The target is a zinc-finger domain-containing protein, annotated as a transcription factor, from an unclassified member of the Elusimicrobiota.

Target sequence: MAHCPKCRVIELEEFDSEKGIKLDQCPECGGRWFDMGELEKSSAHPEKVAQAKIDGPLRPRETDRNCPRCDRAMLNAGFISEFLRADLCQDGHGLWLDKHELHLVDKLLAE

Starting nanobody: QVQLVESGGRLVQTGGSLRLSCAASGDTDSINLMGWFRQAPGKEREFVAAIFWEDGETYYADSVAGRFTISRDNAKNTVALQMNSLKPEDTAIYYCAAAVRLKRVVFKTYWGQGTQVTVSS

Predicted starting complex, target first:
Amino acid sequence: MAHCPKCRVIELEEFDSEKGIKLDQCPECGGRWFDMGELEKSSAHPEKVAQAKIDGPLRPRETDRNCPRCDRAMLNAGFISEFLRADLCQDGHGLWLDKHELHLVDKLLAE
Amino acid sequence: QVQLVESGGRLVQTGGSLRLSCAASGDTDSINLMGWFRQAPGKEREFVAAIFWEDGETYYADSVAGRFTISRDNAKNTVALQMNSLKPEDTAIYYCAAAVRLKRVVFKTYWGQGTQVTVSS
């Protein structure tokens, strides 16, 4: 069972996104977990997401939040800019975005 | 290049209010969004609030939502942070930040020098 990295004891709930992608969301805080590849599939501009990942994390640092797939501590890093920070699984299982970060992603990647 | 100058930080009591201001100069037409970060002693710098320059849409960290309000003055290239119901946990150096798009998905962040806010019991 996958637990919310922010709320810890709250289980993530699977839901169907607008794009038909099954995603995991915390019912308490509203943050989302994206397995590898799911953020790209959820974006109107998957090539922009891929380029941001190639450009790499900005000022990564260890966090006390654990990956919901492997339970290892994640790295908090800027994704695209310092204004948008994500928690990245060190083993590449995926990434976590807090609720307010979700709102920023669409704005920063819009053209 | 963009230069940012913060002002307004000072000592206030718990429950009080304070308004921070940040003036932007230089290549201000290239700014995509501005915002505030803060760094408490012994902690990493954290996001507080942001406002998009084009449409004025605002975003807040959960810890300040409902208490802080970010606003902008288009005519003066200035953003403000109205901080209400202040708590000792809000004690930090507050940094103004601006994000400028360099490429399709690459931004450069410019930082101010910081202004100290201290909230006493």

The site took in two helical stretches of the target, around Lys48–Asp55 and His103–Leu109, and neighbouring loops, including Ile80–Phe83. Numbering runs sequentially along each chain, with no antibody scheme. All structures and outcomes here were computed, not measured. Each round was compared with the best design so far, the template. Swaps are always in the nanobody, and target residues are identified as such.

## Round 1

The short version for Asp55→Trp/Arg104→Phe: likely worse binding. In the template, Asp55 in CDR2 formed a salt bridge with target Lys107, and Arg104 in CDR3 formed one with target Glu47. Aromatic rings can replace neither charge, but the variant had no reliable pose to show what mattered.

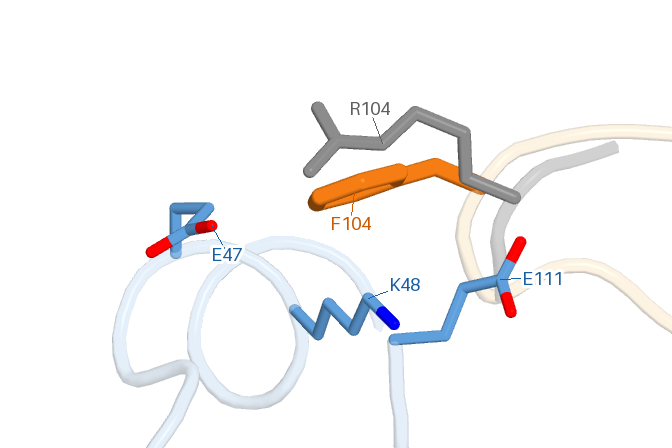
Arg104→Phe near target Glu47, Lys48 and Glu111, with the old side chain gray, the new orange and the target's residues blue. Each close-up shows one of several predicted models, with close polar atoms joined by dashes; the discussion ignores those that don't recur across predictions.

## Round 2

With Gly35→Arg/Ala97→Tyr, predicted affinity fell sharply. Gly35 in CDR1 had grazed target Phe83, and Ala97 at the base of CDR3 had packed against it. No convincing complex emerged, perhaps because two large side chains crowded the ring's space.

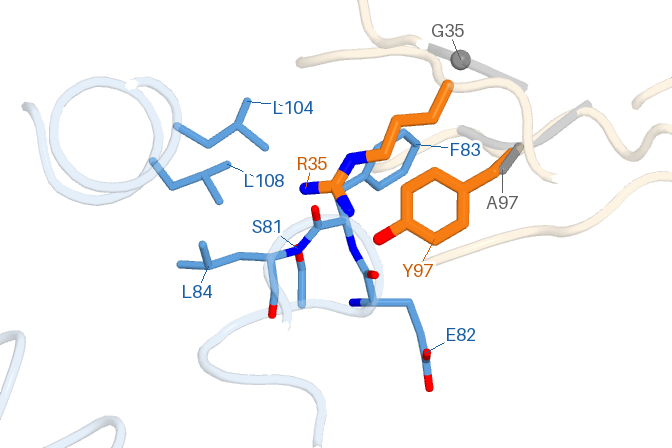
Gly35→Arg/Ala97→Tyr laid onto the template's pose, around target Glu82 and Phe83.

## Round 3

For Gly35→Ser/Ala99→Leu, binding probably deteriorated badly. Ala99 in CDR3 also lay against target Phe83. These additions were smaller, yet the pose was again uncertain, hinting at little spare room around that ring.

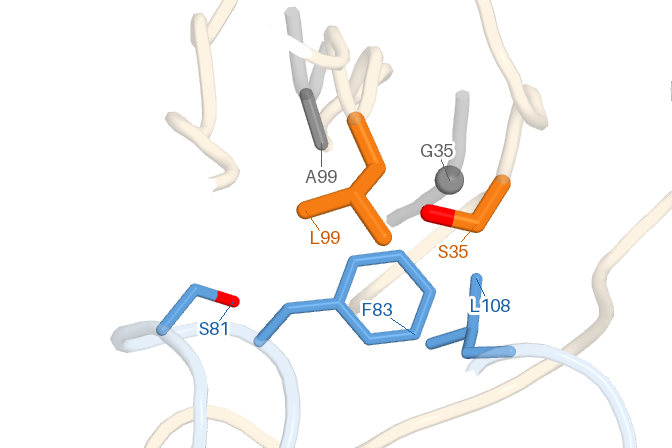
Gly35→Ser/Ala99→Leu beside target Ser81, Phe83 and Leu108.

## Round 4

Phe52→Gln/Ala97→Ile likely meant much worse binding. Phe52 in CDR2 had covered target Leu104, Lys107 and Leu108, a largely greasy patch ill suited to an amide. Isoleucine also added bulk beside target Phe83. With no dependable pose, either swap could have been responsible.

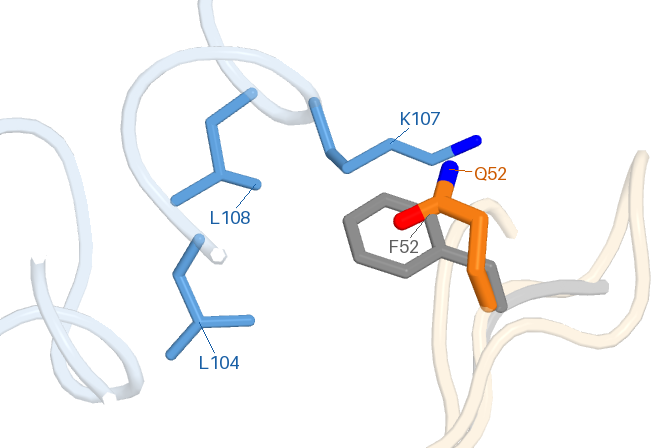
Phe52→Gln laid onto the template's pose, beside target Leu104, Lys107 and Leu108.

## Round 5

With Glu54→Arg/Arg104→Pro, predicted affinity rose. Glu54 in CDR2 had made no steady contact, and arginine only brushed target Glu111. Pro104 gave up the salt bridge to target Glu47 and lightly touched target Lys48 and Leu109. These contacts hardly explain the gain, though proline may have stiffened CDR3. Both swaps entered the template.

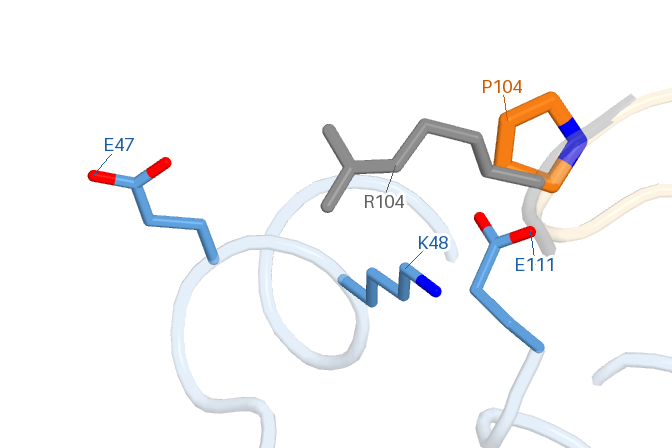
Arg104→Pro near target Glu47, Lys48 and Glu111.

## Round 6

For Asp55→Val/Val106→Leu, binding probably stayed about the same. Val55 lost the salt bridge to target Lys107. In CDR3, Val106 had only skimmed target Asp55 and Ile80, whereas the longer leucine packed against target Leu58. Loss and gain may have cancelled, and the template was unchanged.

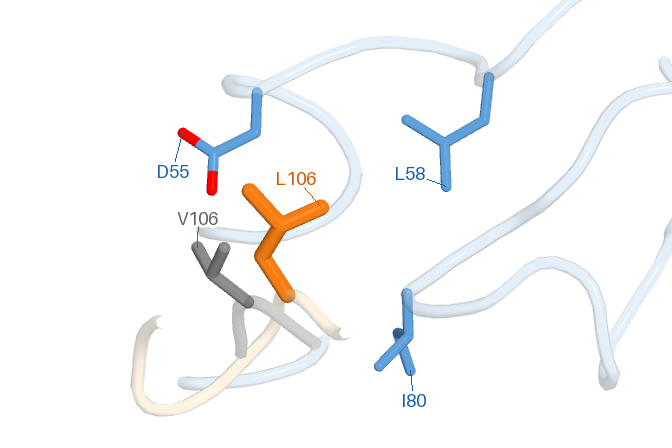
Val106→Leu among target Asp55, Leu58 and Ile80.

## Round 7

Val106→Arg/Lys108→Glu likely gave better binding. Arg106 packed against target Asp55 and Leu58 and hydrogen-bonded to the backbone of target Asp55 and Gly56, as suits a long chain tipped with donors. Nanobody position 108 made no steady contact either way, so arginine seemed the likelier contributor, although a charge effect remained possible. Both were carried forward.

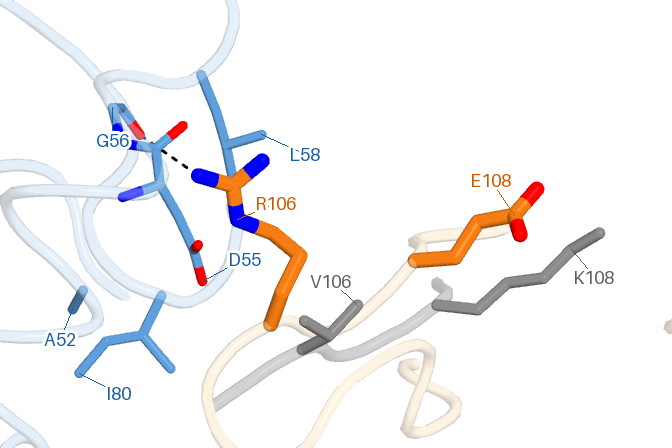
Val106→Arg/Lys108→Glu with target Asp55, Gly56 and Leu58.

## Round 8

With Tyr59→Val/Thr109→Ile, predicted affinity dropped steeply. Tyr59 in CDR2 had rested on target His103, Leu104 and Lys107; valine kept the first two and touched target His100, but lost the lysine. Ile109 in CDR3 added target Phe83 to its contact with target Glu82, while framework Trp111 lost that glutamate. Either site could have carried the cost.

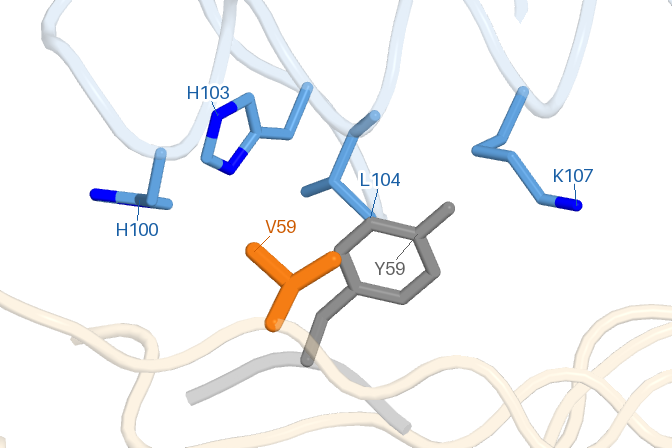
Tyr59→Val beside target His100, His103, Leu104 and Lys107.

## Round 9

For Val105→Leu/Phe107→Ile, both in CDR3, binding probably weakened greatly. Val105 had nestled among target Lys48, Gln51, Ala52 and Leu109, and leucine kept only the first two. Phe107 had packed against target Ile80, Ser81, Leu108 and Glu111, with a backbone hydrogen bond to Ile80. Isoleucine lost that bond and barely reached the surface, and neighbouring Arg106 lost its hold on target Asp55.

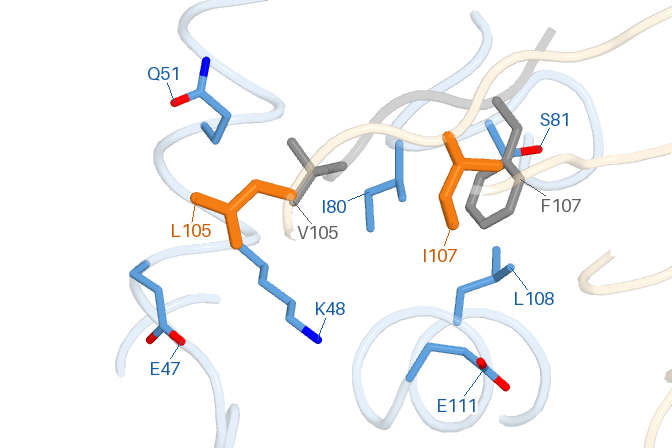
Val105→Leu/Phe107→Ile with target Lys48, Gln51, Ile80 and Leu108.

## Round 10

Leu33→Met/Phe107→Asn likely meant worse binding. Met33 in CDR1 kept leucine's contacts with target Phe83 and Leu108 and added target Leu104. Asn107 preserved the backbone bond to target Ile80 but none of the ring's packing, suggesting that the bond alone was not enough.

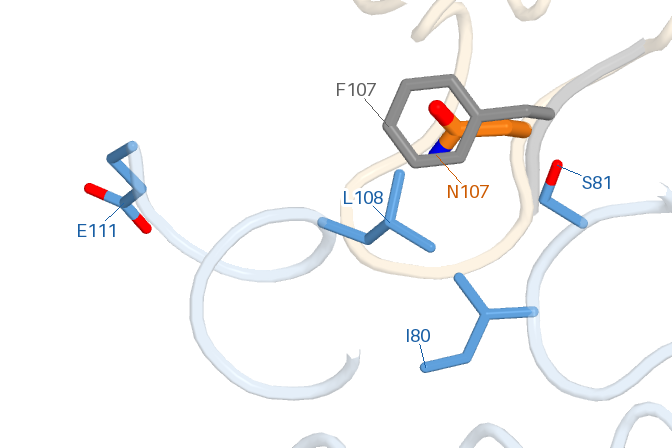
Phe107→Asn near target Ile80, Ser81, Leu108 and Glu111.

## Round 11

With Ala97→Gln/Arg106→Ile, predicted affinity decreased severely. No trustworthy pose was found. Isoleucine could not supply arginine's hydrogen bonds to the backbone of target Asp55 and Gly56, and glutamine may have crowded target Phe83.

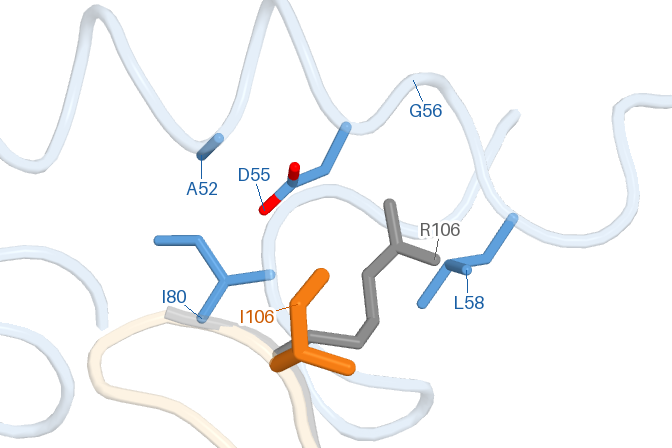
Arg106→Ile near target Asp55, Gly56 and Leu58.

## Round 12

For Asn32→Phe/Val105→Ile, binding probably held steady. In CDR1, position 32 traded a hydrogen bond with target Glu111 for packing against target Leu108. Ile105 kept all of valine's contacts and added target Asp55. Like valine, and unlike leucine, it branches at the beta carbon, which may suit this niche. Neither swap was kept.

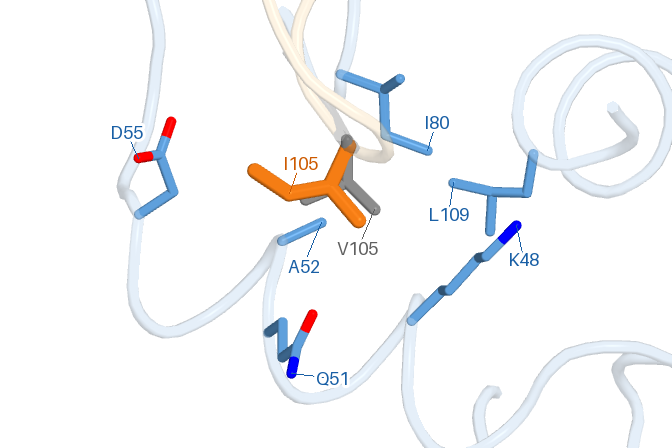
Val105→Ile among target Lys48, Gln51, Ala52, Asp55 and Leu109.

## Round 13

Tyr59→Met/Ala99→Leu likely made binding much worse. Of tyrosine's partners, methionine kept only target Leu104. Leu99 reached target Ser81 and Leu108 as well as Phe83, but the nanobody's Phe47 and Ala50 lost contact with that ring, as though the larger side chain had pushed them off it.

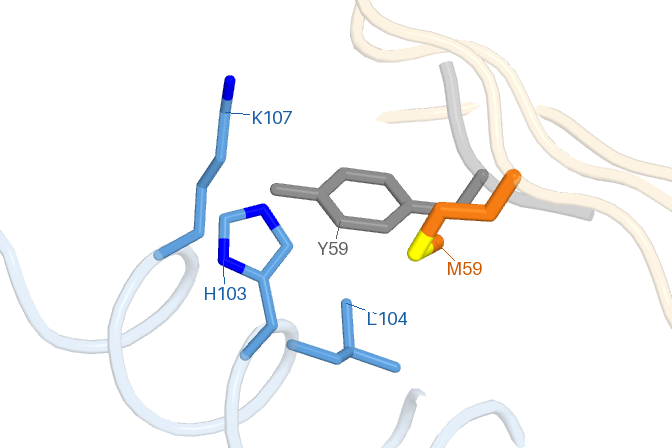
Tyr59→Met beside target His103, Leu104 and Lys107.

## Round 14

With Asp55→Ser/Arg101→Tyr, predicted affinity fell heavily. Ser55 lost the salt bridge to target Lys107. Arg101 in CDR3 had packed against target Glu111 and hydrogen-bonded to its backbone, while tyrosine found no steady partner. Since losing that salt bridge was tolerated in round 6, suspicion fell more on the missing arginine.

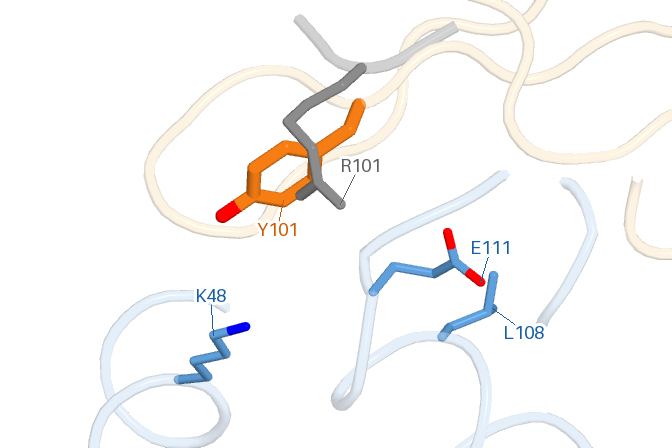
Arg101→Tyr near target Lys48, Leu108 and Glu111.

## Round 15

For Ala98→Trp/Val105→Leu, binding probably deteriorated markedly. Ala98 in CDR3 had just touched target Phe83, and tryptophan made no steady contact. Leu105 again shed partners, this time target Gln51 and Leu109. That repetition suggested a poor fit, though the tryptophan may also have disturbed the loop.

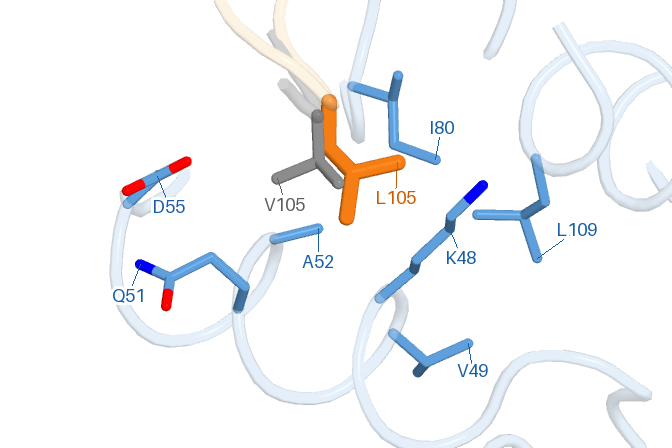
Val105→Leu among target Lys48, Gln51, Ala52 and Leu109.

## Round 16

With Val105→Thr/Phe107→Tyr, predicted affinity increased. Each swap roughly preserved shape while introducing a hydroxyl. Thr105 kept valine's packing and hydrogen-bonded to target Asp55. Tyr107 lost target Glu111 but held its other contacts and gained a hydrogen bond to the backbone of target Leu108. Elsewhere, the nanobody's Glu57 and Tyr59 picked up hydrogen bonds to target His103. The swaps' shares could not be separated, and both joined the template.

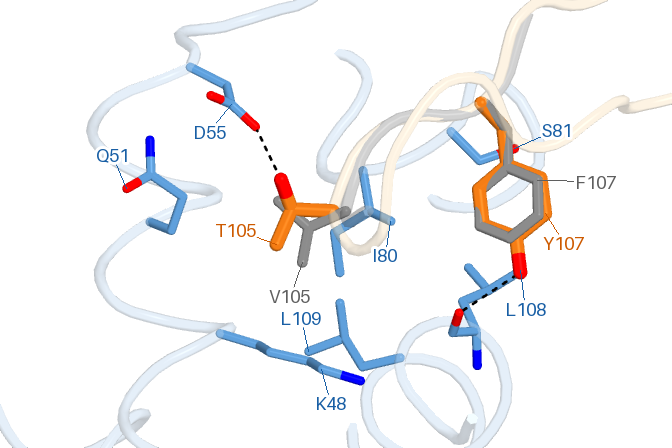
Val105→Thr/Phe107→Tyr with target Lys48, Asp55, Ile80 and Leu108.

## Round 17

Pro104→Val/Tyr107→Trp was predicted to weaken binding. Val104 packed against target Lys48 as proline had. Trp107 kept tyrosine's packing and reached target Glu111, but lost the hydrogen bond to target Leu108. The nanobody's Arg101 also exchanged its bonds to the backbone of target Leu108 and Ala110 for one to Glu111. The larger ring or a looser loop may have unsettled this network.

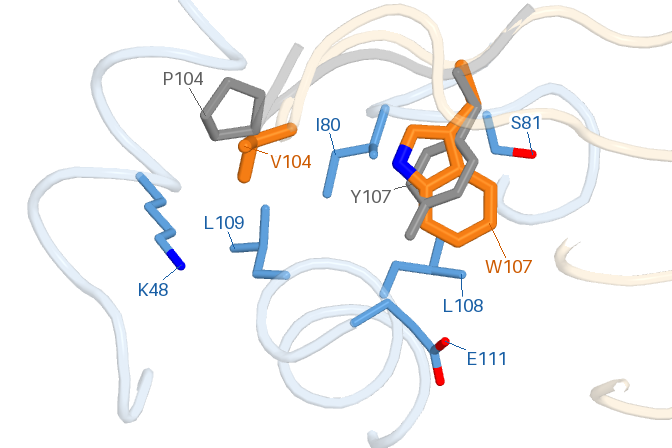
Pro104→Val/Tyr107→Trp with target Lys48, Ile80, Leu108 and Glu111.

## Round 18

For Gly35→Asn/Arg106→Leu, binding probably weakened. Asn35 packed against target Phe83, but the nanobody's Ala97 lost its contact there. Leu106 retained target Leu58 without arginine's backbone hydrogen bonds, which a hydrocarbon side chain cannot provide. The template stayed as it was.

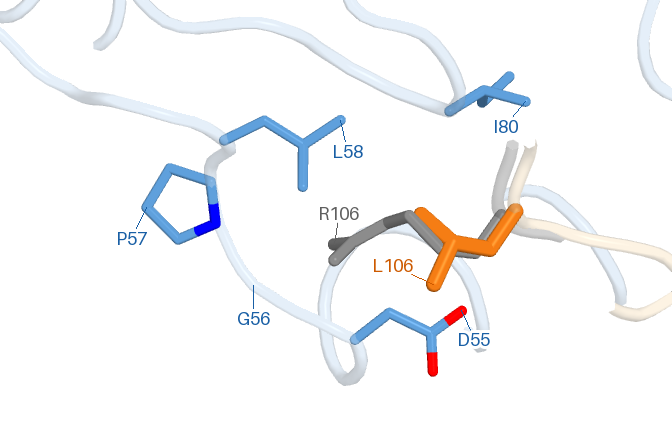
Arg106→Leu near target Asp55, Gly56 and Leu58.

## The best design

The round 16 design was the best overall, with a confidently modelled interface and far better predicted binding than the start. It carried Glu54→Arg/Arg104→Pro/Val105→Thr/Val106→Arg/Phe107→Tyr/Lys108→Glu.

Final sequence: QVQLVESGGRLVQTGGSLRLSCAASGDTDSINLMGWFRQAPGKEREFVAAIFWRDGETYYADSVAGRFTISRDNAKNTVALQMNSLKPEDTAIYYCAAAVRLKPTRYETYWGQGTQVTVSS

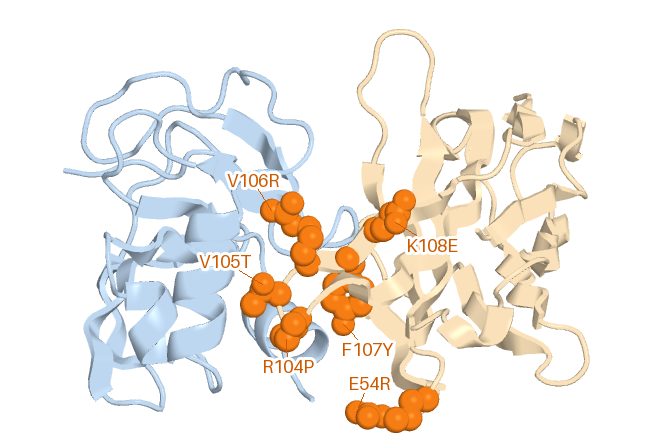
The final complex, with the target pale blue, the nanobody pale orange and the side chains that differ from the start as orange spheres.

## What the target wants

Swaps always came in pairs, so preferences at single positions are inferences. The predictions favored a pocket for target Phe83, lined by the nanobody's Leu33, Phe37, Phe47 and Ala50, with Gly35, Ala97 and Ala99 kept small. Every variant that enlarged one of those three fared worse.

Against the target's His103–Leu108 helix, they favored aromatic Phe52 and Tyr59, with acidic residues nearby to meet target Lys107. In CDR3, they favored Arg101 and Arg106 donating hydrogen bonds to the target's backbone, proline at 104, a beta-branched residue at 105, and a six-membered ring at 107. Threonine and tyrosine together did best at those last two positions.

The changes to avoid, by these predictions, were bulk around target Phe83, leucine at nanobody position 105, removal of the rings at 52, 59 or 107, and hydrophobic replacements for Arg101 or Arg106.